# Nanobody substitutions against a DUF1257 protein from Microcystis aeruginosa

The target was a DUF1257 domain-containing protein from Microcystis aeruginosa: MQNKRGGGGHFSVLRTKITDPEILVKSLQDLGIIVKREANVRGSNGQRVRVDIVAVLEGDYDLGWIRNTDGSFDLIVDILGVAKKHSQTELINSINAKYAVNKTLKEIKERGLN

The starting nanobody, numbered sequentially like the target, was: QVQLQESGGGLVQAGGSLRLSCAASGYTSGIDAMGWYRQAPGKEREFVAAINRRGNTDYADSVKGRFTISRDNAKNTVYLQMNSLKPEDTAVYYCAAIVNSVILPIYWGQGTQVTVSS

All structures and binding outcomes here were computed from models of the complex, and none was measured.

## CDR2 and the hydrophobic side chains of CDR3

The first trial, N56R in CDR2, was predicted to bind worse than the starting design, which served as the reference. The binder's Asn56 had rested against the target's His10. With arginine there, the complex could not be modelled reliably, so a poor fit for the long, charged side chain is only a guess.

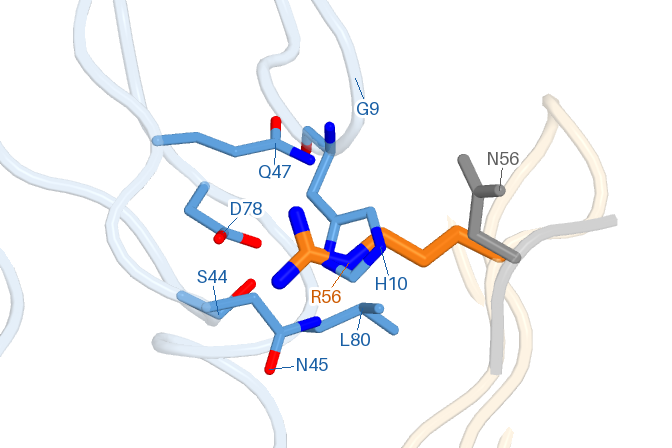
N56R laid onto the earlier pose near the target's Gly9, His10 and Leu80, with the old side chain gray, the new one orange and target residues blue. Each close-up shows one of several predicted models, with close polar atoms joined by dashes; a bond that most other predictions lack is treated as absent in the text.

L104I, in CDR3, left predicted binding about the same. Leucine had touched the target's Leu14, Ile79 and Val82, whereas isoleucine kept Leu14 and reached Ile92 instead. One set of hydrophobic contacts seemed about as good as the other.

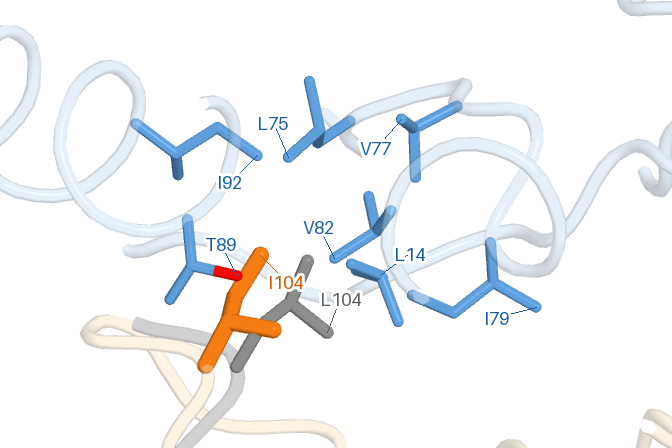
L104I among the target's Leu14, Ile79, Val82 and Ile92.

Back in CDR2, N52L was predicted to bind worse. Asn52 had leaned on the target's Leu80, which might seem a natural partner for another leucine. Yet the variant had no dependable docking arrangement, hinting that a hydrophobic neighbor was not enough reason to give up a small polar side chain.

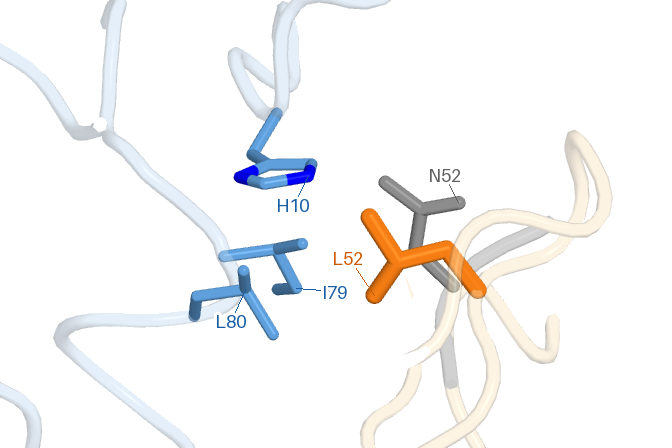
N52L near the target's His10, Ile79 and Leu80.

With I98F in CDR3, the nanobody was predicted to bind better. Phenylalanine met the same helical target residues as isoleucine had: Ile79, Val82 and Ala83. The binder's Asn100 also gained a hydrogen bond to the backbone of the target's Val13. The broad ring may have filled this hydrophobic patch more fully, and the variant became the reference.

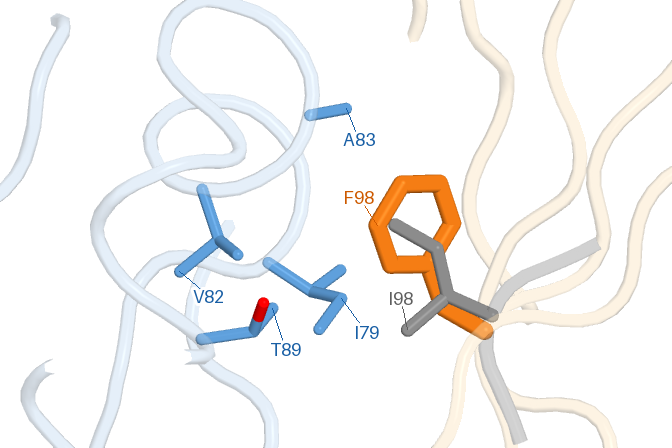
I98F beside the target's Ile79, Val82, Ala83 and Thr89.

## CDR1 at the target's helix and strand

A33E was predicted to bind far worse. The small Ala33 had sat against the target's Ile79, and the glutamate variant could not be placed with confidence. A larger, charged group was probably hard to accommodate on that nonpolar surface.

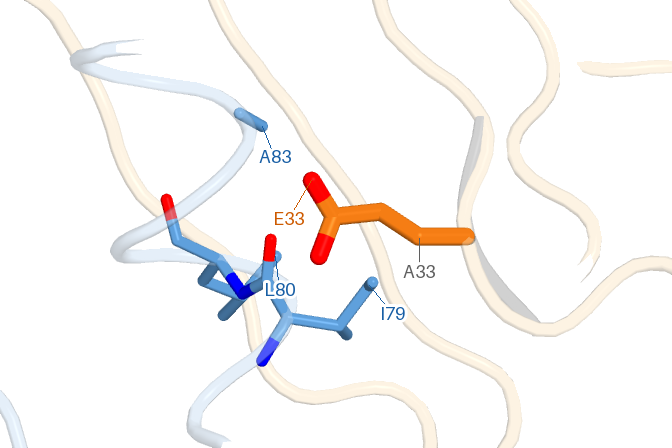
A33E laid onto the earlier pose, with the target's Ile79, Leu80 and Ala83.

One position earlier, D32E was predicted to bind better. In the reference, Asp32 only grazed the target's Ser12, Leu14 and Ile79. Glutamate, longer by one methylene, settled against Leu14, so the extra reach plausibly helped. The binder's Asn100 gained a hydrogen bond to the backbone of the target's Arg15, although Phe98 lost touch with Val82. The reference now carried D32E/I98F.

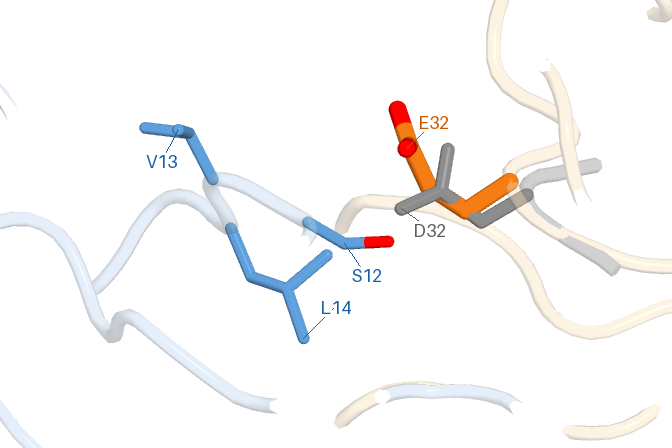
D32E alongside the target's Ser12, Val13 and Leu14.

## Around the edges of the loops

The CDR3 substitution I106Y was predicted to bind worse. Tyrosine made fuller contact with the target's Thr89 than isoleucine had, but the binder's Phe98 came away from the target's Ala83. The bulky ring may have gained its contact at the expense of the central fit.

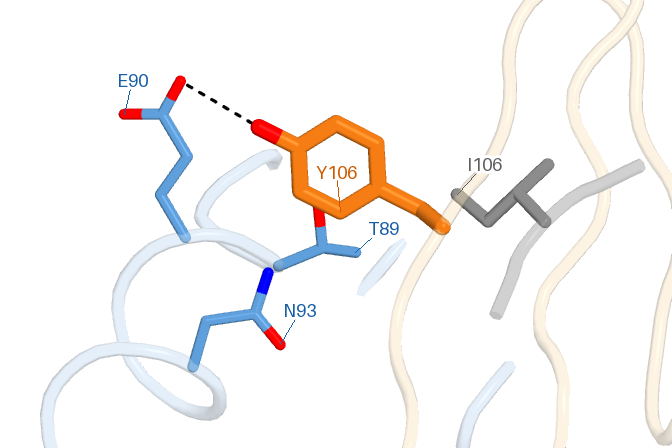
I106Y next to the target's Thr89, Glu90 and Asn93.

R54K, in CDR2, made little difference to predicted binding. Arginine had lain along the target's Gly7 and Gly8 and hydrogen-bonded to the backbone of Phe11. Lysine bonded to the backbones of both Gly7 and Phe11, suggesting that either long, positive donor could serve. Elsewhere, the binder's Phe98 gained the target's His86, while Asn100 lost its bond to Val13.

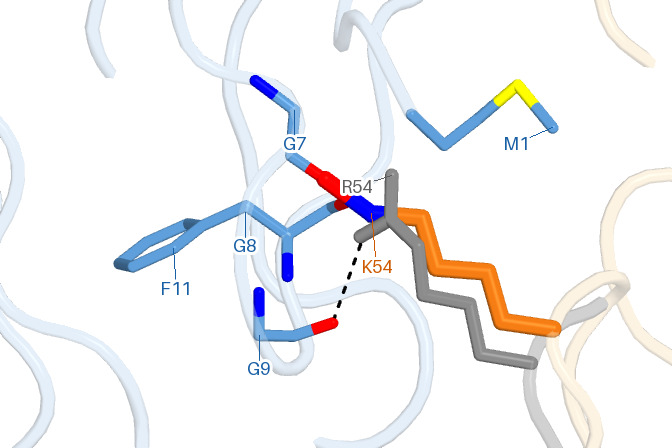
R54K by the target's Gly7, Gly8, Gly9 and Phe11.

For S101P in CDR3, the prediction was far worse binding. Both serine and proline merely brushed the target's Arg15, but their neighbors suffered. The binder's Asn100 lost its bond to the backbone of the target's Val13, Val102 lost Lys17, and Leu104 lost Leu14. Proline restricts the backbone and probably bent the loop away from these partners.

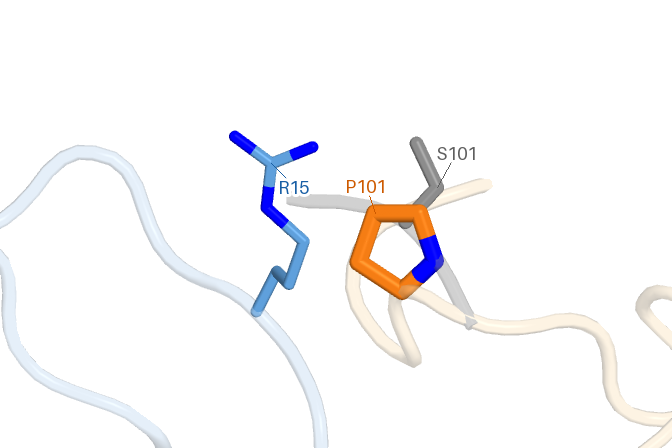
S101P with the target's Arg15.

N52P was also predicted to bind far worse. In place of asparagine's contact with the target's Leu80, there was no trustworthy model of the complex. Proline removes the polar side chain and constrains the backbone, and either could have unsettled CDR2.

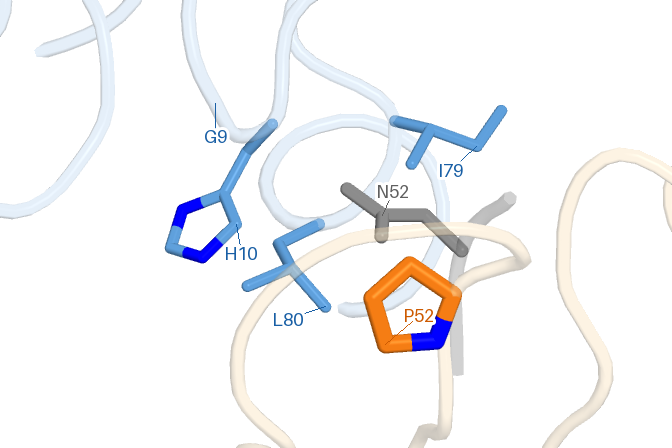
N52P near the target's Gly9, His10, Ile79 and Leu80.

The CDR1 variant Y27S was predicted to bind about as well as the reference. Tyrosine had hydrogen-bonded to the target's Arg15, while the much shorter serine made no consistent contact. That bond apparently contributed little, as is common where water can replace a partner.

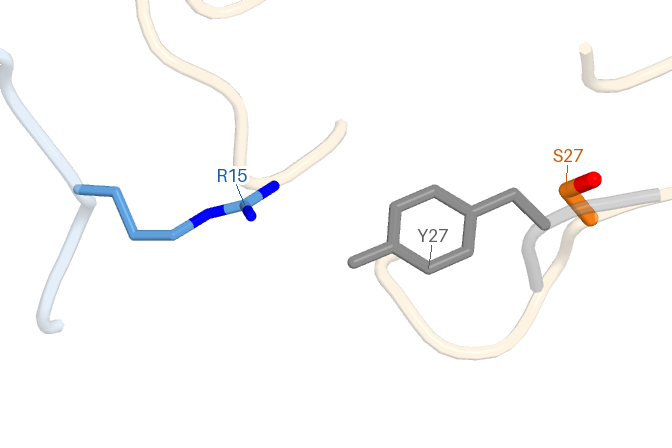
Y27S and the target's Arg15.

## CDR2 at Leu80 and CDR3 along the same helix

N52V was predicted to bind far worse. Like leucine and proline, valine replaced the asparagine beside the target's Leu80 and left the docking uncertain. Since valine is close to asparagine in size, its branching or lack of polarity seemed a likelier problem than bulk.

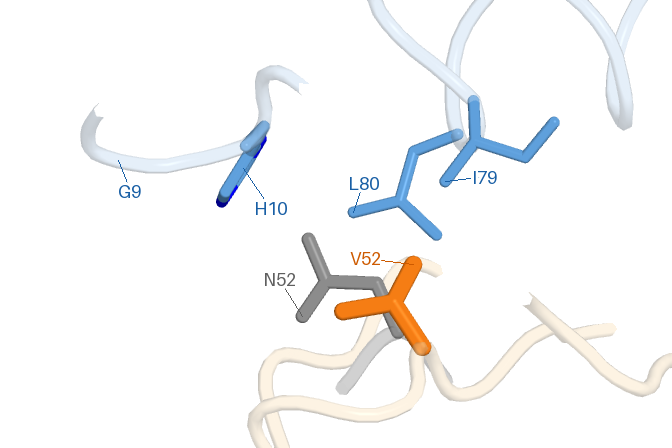
N52V with the target's Gly9, His10, Ile79 and Leu80.

The same side chain at another position, N56V, left predicted binding essentially unchanged. Valine kept asparagine's contact with the target's His10 and added Gly9 and Leu80. The site tolerated a compact nonpolar residue, but the extra contacts brought no evident benefit.

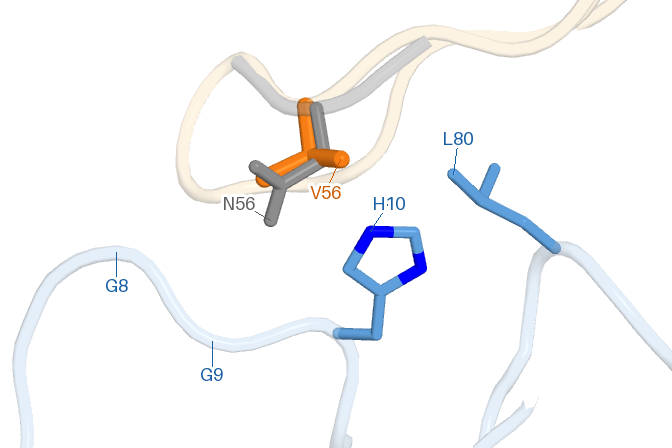
N56V among the target's Gly8, Gly9, His10 and Leu80.

Removing a side chain with N52G was predicted to make binding far worse. Glycine scarcely reached the target's Leu80, and although the binder's Asn56 picked up that contact, it did not compensate. Position 52 seemed to need a side chain, perhaps both to fill space and to steady the loop.

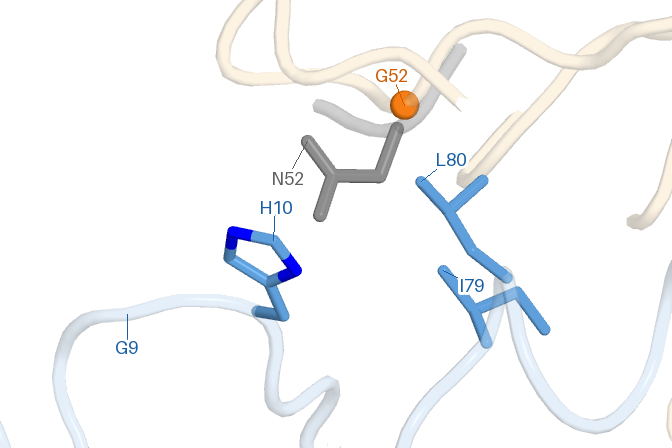
N52G beside the target's Gly9, His10, Ile79 and Leu80.

In CDR3, F98L was predicted to bind worse. Leucine touched the target's Val82 as well as phenylalanine's partners, Ile79 and Ala83, but the binder's Asn100 lost its bond to the backbone of the target's Val13. That bond had first appeared with phenylalanine, so the ring may have positioned the loop better than either leucine or isoleucine.

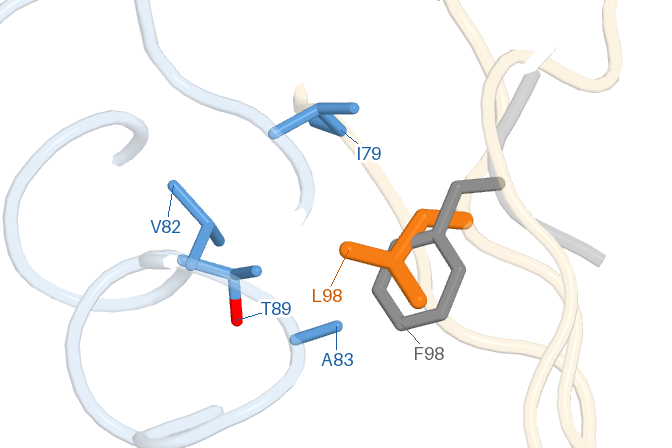
F98L against the target's Ile79, Val82, Ala83 and Thr89.

The N56D variant was predicted to bind worse too. Aspartate retained asparagine's contact with the target's His10. The binder's Tyr37 gained contact with the target's His86, and Asn100 again lost its bond to Val13. Given the results for arginine and valine, position 56 appeared to prefer an uncharged residue.

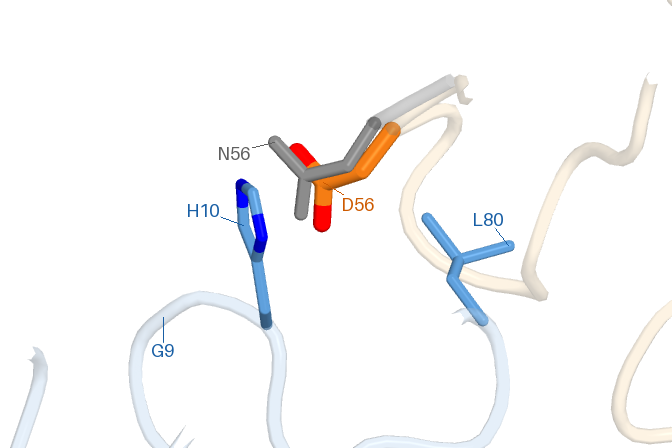
N56D near the target's Gly9, His10 and Leu80.

N52D was predicted to bind far better. Aspartate still lay against the target's Leu80, but the whole nanobody shifted. Its Glu32 gained the target's Ile79, and its framework residues Tyr37 and Arg45 came against His86. Meanwhile, the binder's Ala33 left Ile79, Arg54 left Gly8, and Asp58 left Leu80.

Aspartate preserves the short, polar shape of asparagine, which the other replacements had lacked. Why its charge helped is not clear from the contacts, though the new orientation may have mattered. The reference became D32E/N52D/I98F.

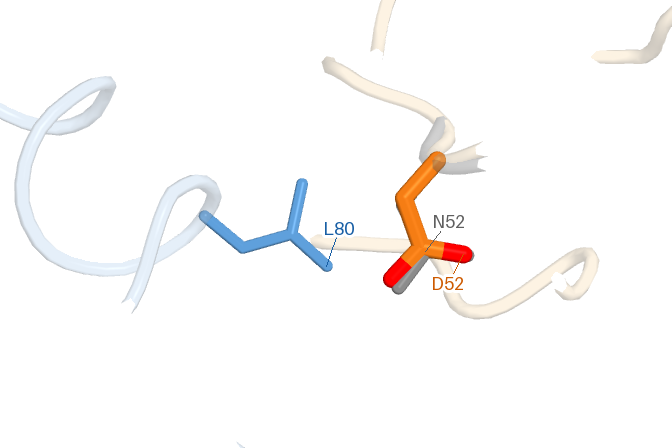
N52D at the target's Leu80, with the old binder laid onto the new pose.

## The base of CDR2 and the CDR3 loop

I51L had no appreciable effect on predicted binding. Isoleucine and leucine both made only glancing contact with the target's Leu80, so this conservative swap probably had little to alter. The binder's Asn100 lost contact with the target's Leu14 at no apparent cost.

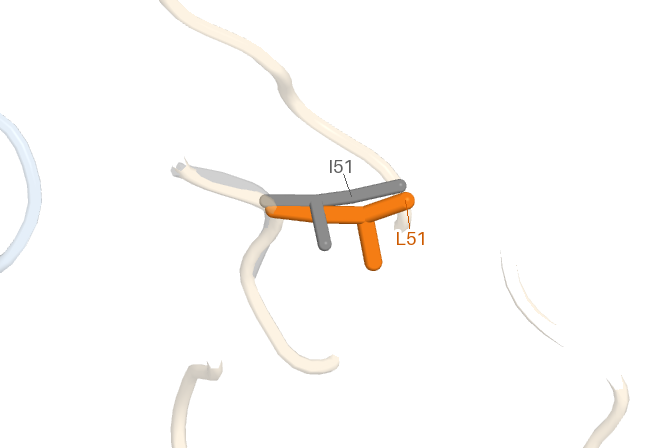
I51L, with no target residue close enough to be drawn.

P105D, in CDR3, was predicted to bind far worse. Proline had rested on the target's Asn96, whereas aspartate found no lasting partner. The binder's Val102 lost the target's Ile18, Ile103 lost Tyr99, and Arg45 lost His86. Ala33 and Asp58 regained Ile79 and Leu80, suggesting a slide back toward the earlier orientation. Proline's rigidity may have held CDR3 in shape, though the added charge could also have hurt.

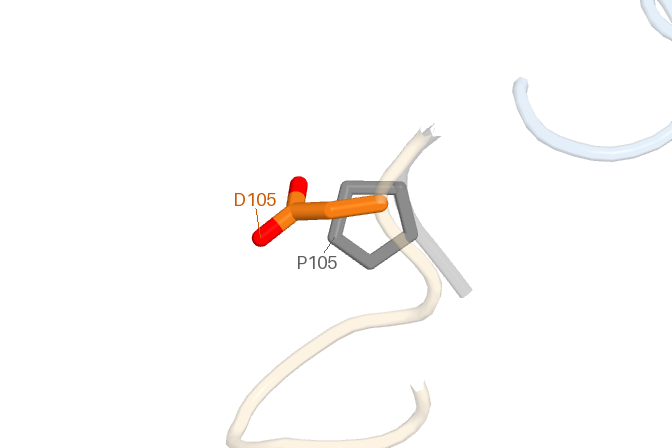
P105D, with the old binder laid onto the new pose and no target residue near enough to be drawn.

## What this target wants from a binder

The best design overall was D32E/N52D/I98F, which had a confidently modelled interface and was predicted to bind far better than the start: QVQLQESGGGLVQAGGSLRLSCAASGYTSGIEAMGWYRQAPGKEREFVAAIDRRGNTDYADSVKGRFTISRDNAKNTVYLQMNSLKPEDTAVYYCAAFVNSVILPIYWGQGTQVTVSS

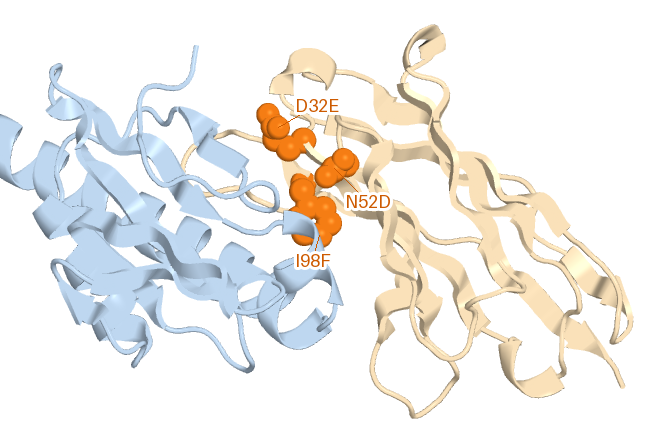
The whole final complex, with the target pale blue, the binder pale orange and the side chains that differ from the start as orange spheres.

The predictions favored hydrophobic cover along the target's helical surface, with an aromatic ring at binder position 98 against Ile79, Ala83 and Thr89. In the final model, the binder's Val102, Ile103, Leu104 and Ile106 extended that cover across the target's Ile18, Ile79, Ile92, Ile95 and Tyr99. Ile103 and Ile106 also used their backbones to hydrogen-bond to the target's Asn96 and Asn93.

Around this patch, the favored binder residues were aspartate at 52, beside the target's Leu80, and glutamate at 32, long enough to reach Leu14. The binder's Asn100 and Arg54 bonded to the target's backbone at Arg15 and Gly9, and lysine had served equally well at 54. The binder's Tyr37, Arg45, Phe47, Asp58 and Trp108 were never varied, but together they held the target's Ala83, Lys84 and His86, with a salt bridge from Asp58 to Lys84.

Binder positions 27, 51 and 104 tolerated the substitutions tried. The predictions argued against nonpolar residues or glycine at 52, a charge at 56, glutamate at 33 and tyrosine at 106. They also favored preserving the shape of CDR3, by keeping proline out of position 101 and leaving it in place at 105.